Interviewer: The target is reactive intermediate/imine deaminase: MKKAVIRTEKGFLSPSPLSQAVRAGGLIFISGQVPVDSKTRQVVSEEFAVQTRFVLESLKGIMDAAGGSLSQIVKTTVFLTDMSRFEEMNQIYREYFPEEPPARTCIGVKELPRKSQVEMEAIALE

The starting minibinder is: QRRRVADLSPEELRELARRVERDPGNGFNVLLAAVAISRAEGRPFDPRKSAAAYRRNPEFQRLLARYAQ

Computed backbone of the complex, before any changes:
């Protein structure tokens, strides 16, 4: 089985040993997107809503680079450092998934990279 | 209110502004430009605005054009 790497500046480009996204087996696997500017390696804002929008725009940018759209995402995993922000995340999230949203897991975690407050990974159809 | 934010050099901000003008549909770059310009202008970023709202904002468009020069 072969895999193909997807790489775009429309999403977070990590210095870590990972691919931003991988196409394999009829699916696209998207690494956790964080609200961090790839060049400065700092969070783009301390505001939770801004961070959430950056992460969702990163998922959109990666799907664009794959030749698809957000409607092809079938699963998301949302990581929050503060679960009291769950409904605020939902309000922004539904702007990006207004119809037939993907399956979702949302969990609270102790810490995310660069003191990010939110991270999202996704699986999409080709 | 002091916060850690992405801090683009003047050259990086100019290139980002030019990239936004060439591809305004890239919401990631629109939001990044909005944050960077707000910092450069000393005005607070409104976290409730979407990329689409910024694209349609005349003051943002004026500032974007200025930084792209």
């Amino acid at each position: 089985m072969k895999k193909a790497v997807i790489r775009t500046e429309k999403g977070f480009l990590s210095p870590s040993p990972l691919s931003q996204a991988v196409r394999a087996g009829g699916l696209i696997f998207i690494s956790g997107q964080v609200p961090v500017d790839s060049k400065t390696r700092q969070v783009v804002s301390e505001e939770f809503a801004v961070q959430t929008r950056f992460v969702l725009e990163s998922l959109k940018g990666i799907m664009d680079a794959a030749g698809g759209s957000l409607s092809q995402i079938v699963k998301t995993t949302v990581f929050l450092t503060d679960m009291s922000r769950f409904e605020e995340m939902n309000q922004i999230y539904r702007e990006y998934f207004p119809e037939e949203p993907p399956a979702r897991t949302c969990i609270g975690v102790k810490e995310l990279p660069r003191k990010s407050q939110v991270e999202m990974e996704a699986i999409a159809l080709e | 209110q002091r916060r850690r934010v992405a801090d683009l050099s003047p050259e990086e901000l100019r290139e980002l502004a030019r990239r936004v003008e060439r591809d305004p549909g890239n919401g990631f770059n629109v939001l990044l430009a909005a944050v960077a310009i707000s910092r450069a202008e000393g005005r607070p970023f409104d976290p409730r605005k979407s990329a689409a709202a910024y694209r349609r904002n005349p003051e943002f468009q004026r500032l974007l054009a200025r930084y792209a020069q």

Designer: Every structure and outcome here comes from computation, with no affinity measured.

Interviewer: What does F28P do?

Designer: The modelled interface improves greatly. Near the start of binder helix 2, Phe28 rests against target Phe54, whereas Pro28 also reaches Glu57 and Ser58. Binder Asn26 gains a hydrogen bond to the target's Glu9 backbone. Proline suits a helix's first turn, and its compact ring may allow a closer fit. This becomes the parent sequence.

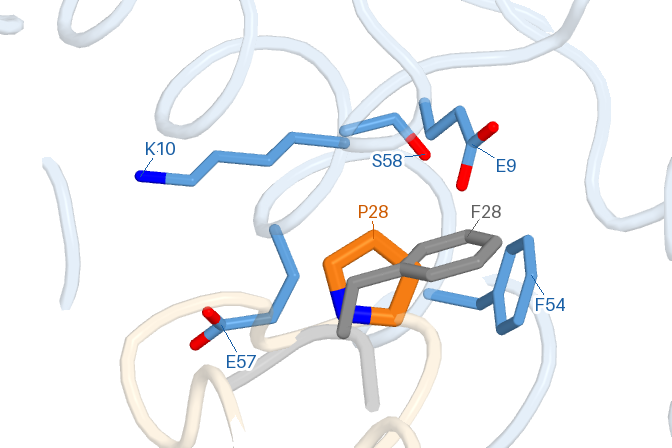
F28P, with the old side chain gray, the new one orange, and target residues including Phe54, Glu57 and Ser58 blue. Each close-up shows one of several predicted models, with close polar atoms joined by dashes; the discussion ignores those that don't recur across predictions.

Interviewer: What about P28M/L31Y/L32N/K49Q?

Designer: Predicted affinity is far lower, and no reliable pose emerges. In the parent, helix 2 sets Pro28 and Leu31 against target Phe54, and Leu32 against Asp37 and Val44. Added bulk and polarity may spoil that fit, though no mutation is isolated.

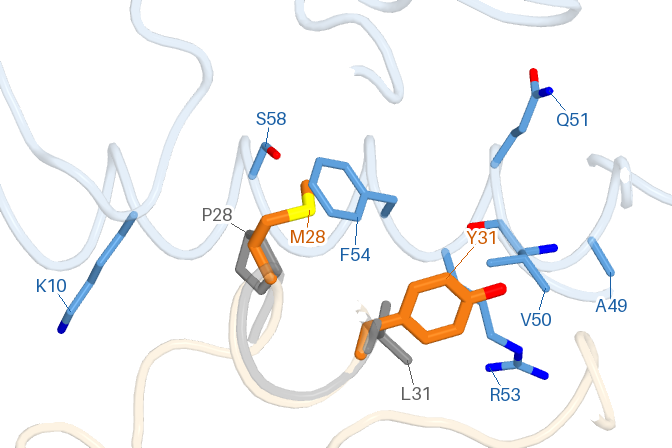
P28M and L31Y overlaid on the parent's pose, near target Arg53 and Phe54.

Interviewer: And A36H alone?

Designer: It is predicted to be deleterious. Neither alanine nor histidine at this helix 2 position keeps steady contact with the target, so the effect looks indirect. Binder Ala6 loses its backbone hydrogen bond to target Val43, while binder Val5 shifts from Glu46 to Val43.

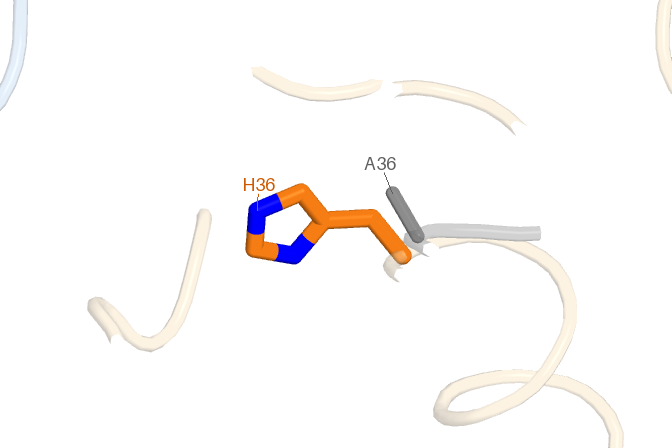
A36H, with no target residue near enough to draw.

Interviewer: How does R3P/P28F/L31F/V35I fare?

Designer: The modelled interface deteriorates sharply, leaving the binder's placement uncertain. This undoes the helpful proline at 28 and enlarges Leu31, which lies against target Arg53, Phe54 and Glu57. Two aromatic rings might crowd that surface.

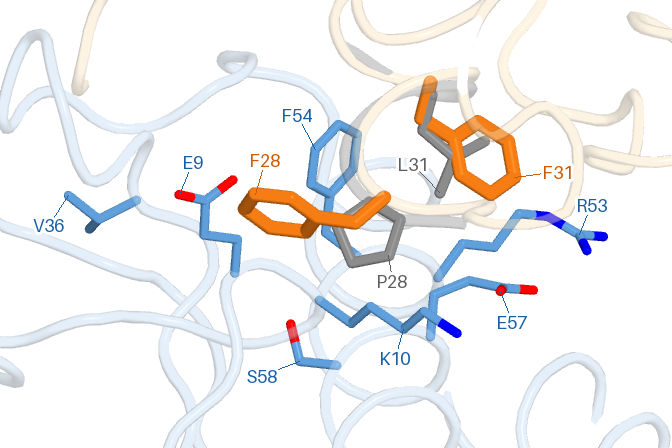
P28F and L31F beside target Arg53, Phe54 and Glu57.

Interviewer: What happens with R4Y/V35L/S50E?

Designer: It is predicted to bind much more weakly, with no dependable pose. The original residues only graze the target: Arg4 at Gln42 and Val43, Val35 at Val44 and Val50, and Ser50 at Arg53 and Glu95. Such light contacts leave the loss unexplained.

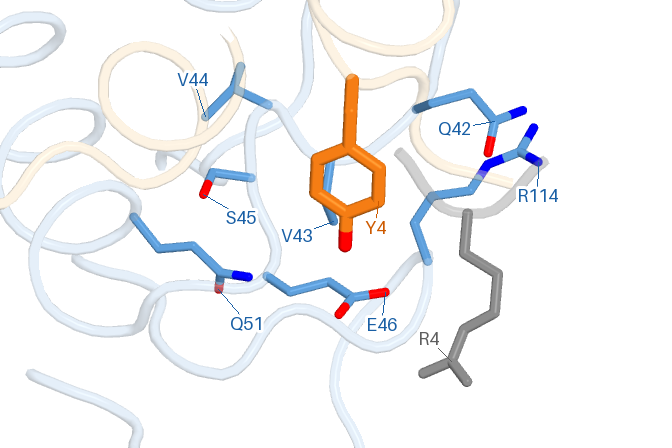
R4Y overlaid on the parent's pose, near target Gln42 and Val43.

Interviewer: Next, R3Q/V5Q/G25W/P28Y?

Designer: This is predicted to diminish binding greatly, despite new contacts. Binder Gln3 hydrogen-bonds to target Gln51 and the Lys115 backbone, and Tyr28 to the Val36 backbone. But Trp25 finds no steady partner, Gln5 loses target Glu46, and binder Asn26 loses its bond to Glu9. Extra hydrogen bonds need not mean a better fit.

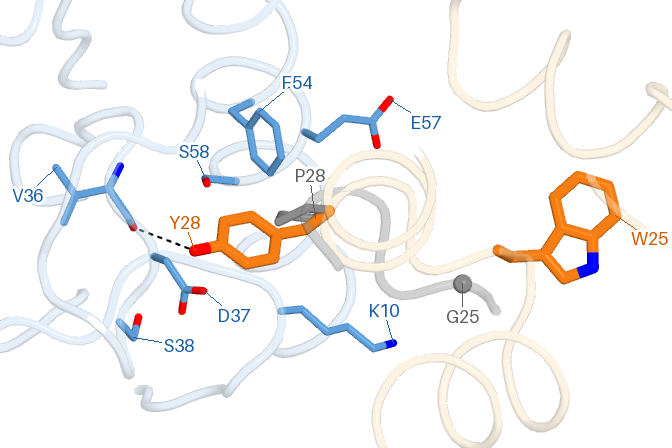
P28Y and G25W near target Lys10, Val36, Phe54 and Ser58.

Interviewer: What of N26Q/V35Y/S50Q?

Designer: Predicted affinity is much lower, and the pose is unresolved. Asn26, in the loop before helix 2, bonds to the target's Glu9 backbone and leans on Lys10. Glutamine's longer reach could misplace the amide, although the other mutations add bulk too.

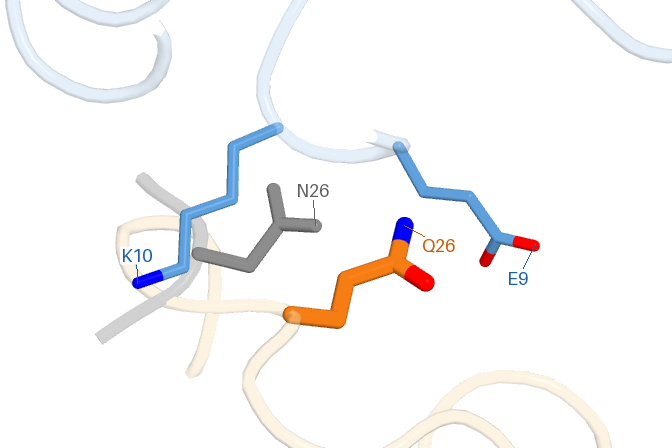
N26Q overlaid on the parent's pose, beside target Glu9 and Lys10.

Interviewer: And R4K/G25P/K49F?

Designer: The candidate is predicted to be strongly deleterious. All three loop positions still only brush the target, but binder Asn26 loses its bond to target Glu9. Replacing flexible Gly25 with proline may distort that loop.

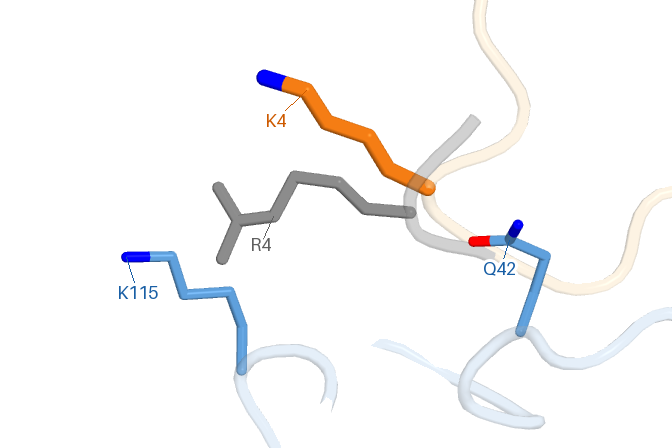
R4K near target Gln42 and Lys115.

Interviewer: Where does R19F/L31V/A51I lead?

Designer: The modelled interface deteriorates badly, with no trustworthy pose. Removing Arg19 from helix 1 ends a like-charge pairing with target Lys39, but that may be outweighed. Valine shortens the side chain facing target Phe54, and isoleucine could crowd target Glu57, which Ala51 touches from helix 3.

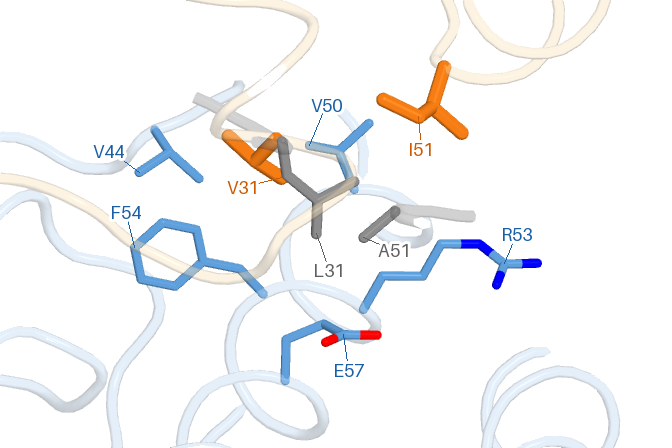
L31V and A51I near target Arg53, Phe54 and Glu57.

Interviewer: What does R3S/A6R/L32T/A36H give?

Designer: It is predicted to bind more tightly and becomes the parent sequence. Binder Arg6 makes a backbone hydrogen bond to target Gln42, replacing Ala6's bond to Val43. The smaller Thr32 keeps leucine's contacts with target Asp37 and Val44, while Ser3 and His36 only skim the surface. A36H is unfavorable alone, so either its context matters or the other mutations outweigh it.

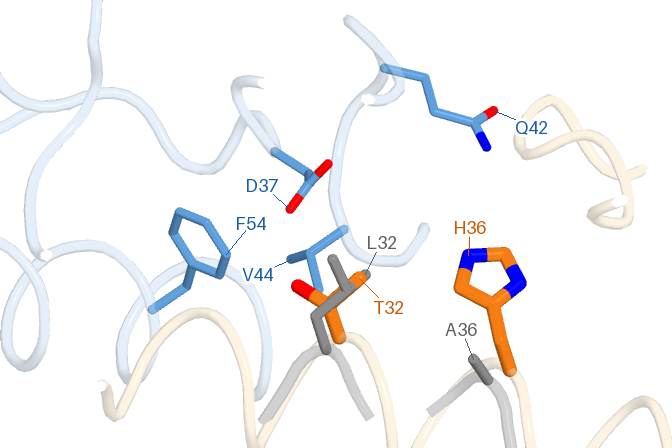
L32T and A36H near target Asp37, Gln42 and Val44.

Interviewer: How about N26E/P28L/N29R?

Designer: Predicted affinity is far lower, without a credible pose. Glutamate replaces the amide bonded to target Glu9, possibly bringing like charges together, and leucine replaces the compact proline against Phe54. Asn29 has only a glancing contact with target Asp37 to lose.

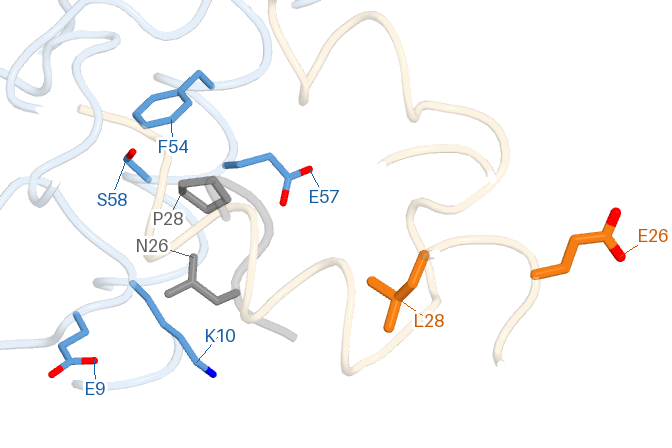
P28L and N26E overlaid on the parent's pose, near target Glu9, Lys10 and Phe54.

Interviewer: And R2S/Y54W/Q61R?

Designer: This is predicted to boost binding, and it becomes the parent sequence. Arg2 only brushes target Glu46, and none of the replacements, in the opening loop and helices 3 and 4, touches the target steadily. Binder Val5 regains target Glu46 while binder Leu8 leaves Thr40. The contacts offer no clear explanation.

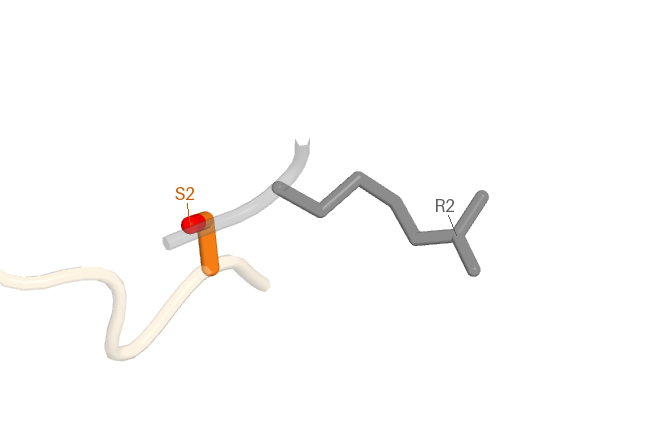
R2S, with the earlier binder overlaid on the new pose and no target residue near enough to draw.

Interviewer: What comes of G27N/P28H/P47V?

Designer: The modelled interface deteriorates markedly. Binder Asn27 hydrogen-bonds to target Glu57, His28 bonds to Ser58 and the Phe54 backbone, and Val47 moves from target Glu47 to Val50. Meanwhile binder Asn26 loses both Glu9 and Lys10, and binder Phe45 loses Val50. The new contacts seem to displace more useful ones.

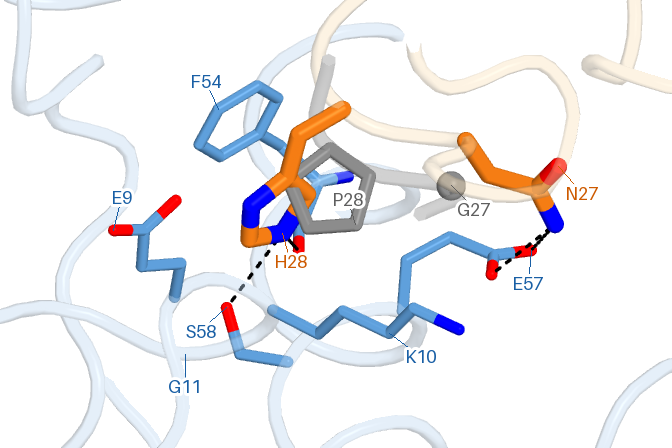
P28H and G27N near target Phe54, Glu57 and Ser58.

Interviewer: What about N26D/P47H/R55E?

Designer: It is predicted to bind far more weakly. Binder Asp26 still touches target Lys10 but loses the Glu9 bond, plausibly because aspartate lacks asparagine's donor group. His47 contacts target Ala49 instead of Glu47, and position 55 has no steady partner. A new salt bridge from binder Asp23 to Lys10 does not compensate.

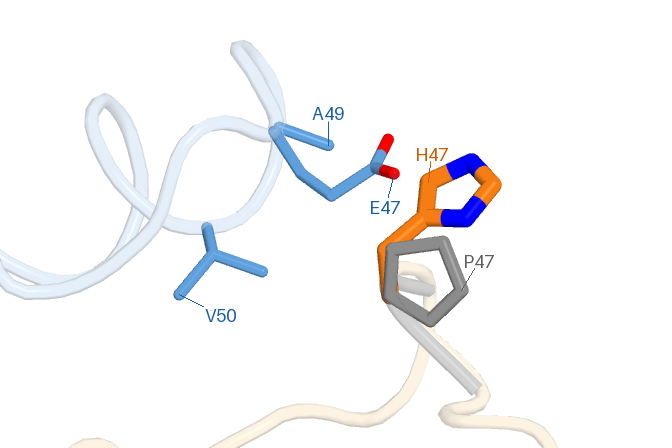
P47H near target Glu47, Ala49 and Val50.

Interviewer: Now S3E/N26S/L31K/S50D?

Designer: This is predicted to be highly deleterious, and no pose is convincing. Lysine puts a positive charge where Leu31 meets target Arg53 and Phe54, risking repulsion and lost hydrophobic contact. Serine at 26 may also fall short of target Glu9.

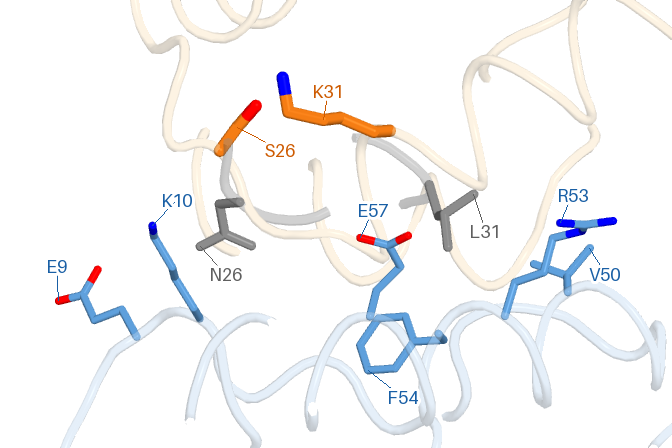
L31K and N26S overlaid on the parent's pose, near target Glu9, Arg53 and Phe54.

Interviewer: What does R6W do alone?

Designer: Predicted affinity is much lower. Arg6's backbone hydrogen bond to target Gln42 disappears, and tryptophan merely grazes Glu46. Neighboring binder Val5 loses target Gln42, Val43 and Ser45, suggesting that the bulky ring dislodges this stretch of loop.

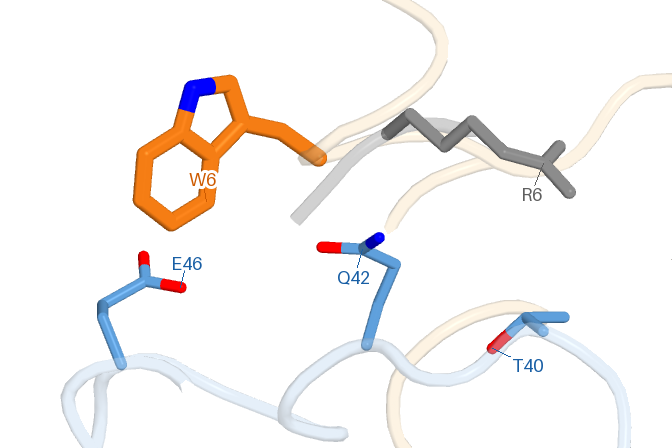
R6W near target Thr40, Gln42 and Glu46.

Interviewer: And V35L/P47I/S50V?

Designer: The modelled interface deteriorates severely, and the pose becomes uncertain. Val35 sits lightly by target Val44, Ser45 and Val50, while Pro47 rests on Glu47. Larger hydrophobic groups may not fit, or the binder loop may need proline's rigidity.

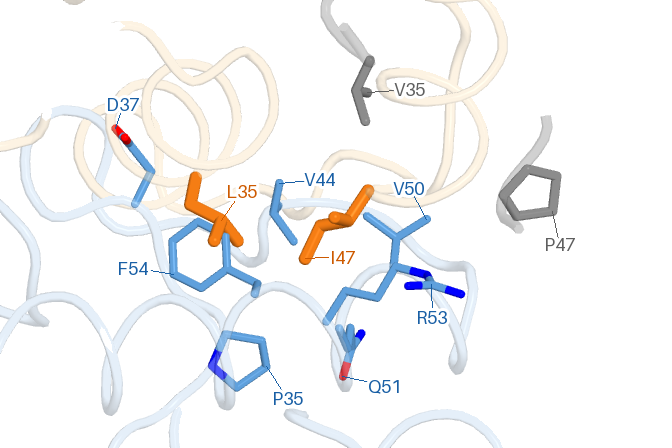
P47I and V35L overlaid on the parent's pose, near target Val44, Val50 and Phe54.

Interviewer: How does R6W/E12G/L31I fare?

Designer: It is predicted to diminish binding substantially. Trp6 now lies against target Asp37, Thr40 and Val44, yet binder Val5 loses the same partners as with R6W alone. Ile31 keeps target Arg53 but loses Phe54, so side-chain shape appears to matter. Glycine at 12 gives up a faint contact with target Thr40 and may loosen helix 1.

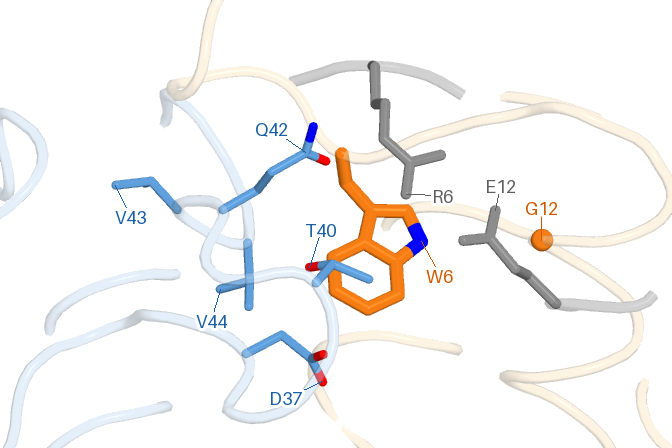
R6W and E12G near target Asp37, Thr40 and Val44.

Interviewer: What about V5Q/P28F/V35Q/P47W?

Designer: This candidate is predicted to bind much more weakly, with no settled pose. Polar glutamine replaces Val5, which nestles against target Gln42, Val43, Ser45 and Glu46. Both interface prolines also give way to large aromatic residues, so several regions may suffer together.

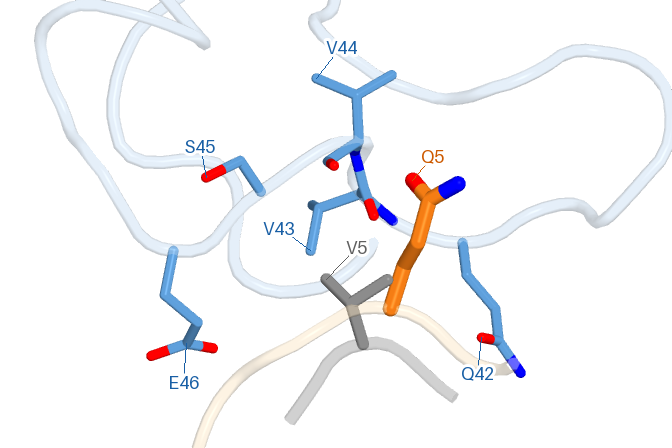
V5Q beside target Gln42, Val43, Ser45 and Glu46.

Interviewer: Which design is best overall?

Designer: The one carrying R2S/R3S/A6R/F28P/L32T/A36H/Y54W/Q61R. Its modelled interface is confident and far better than the starting one. Its sequence is: QSSRVRDLSPEELRELARRVERDPGNGPNVLTAAVHISRAEGRPFDPRKSAAAWRRNPEFRRLLARYAQ

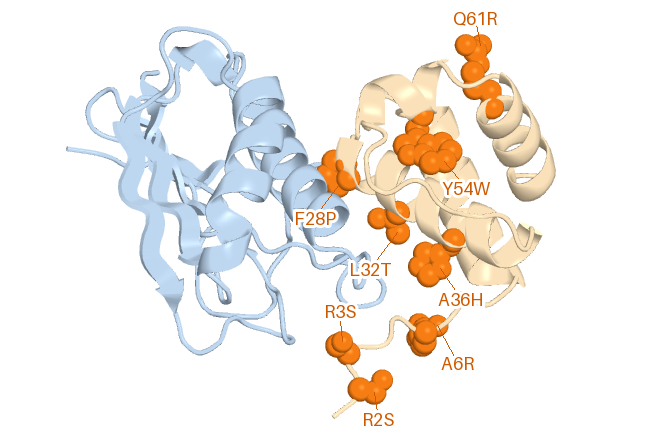
The final complex, with the target pale blue, the binder pale orange and the mutated side chains as orange spheres.

Interviewer: What does this target want from a binder?

Designer: The predictions favor compact, nonpolar side chains around target Phe54: proline at binder position 28, the best-supported choice, and leucine at 31. Just before them, they favor the short, neutral amide of Asn26, bonding to the target's Glu9 backbone.

Along the target loop from Gln42 to Glu46, they favor small, hydrophobic Val5 and flexible Arg6, both making backbone hydrogen bonds, with the modest Thr32 against Val44. Binder Phe45, Pro47, Arg48 and Ala51 complete the interface at target Val50, Glu47, Arg53 and Glu57, respectively.

They disfavor tryptophan at 6, larger residues at 28, replacing Asn26 or Leu31, and enlarging Val35, though most of that evidence comes from combined mutations. In these models, new hydrogen bonds or salt bridges do not make up for disturbing the established contacts.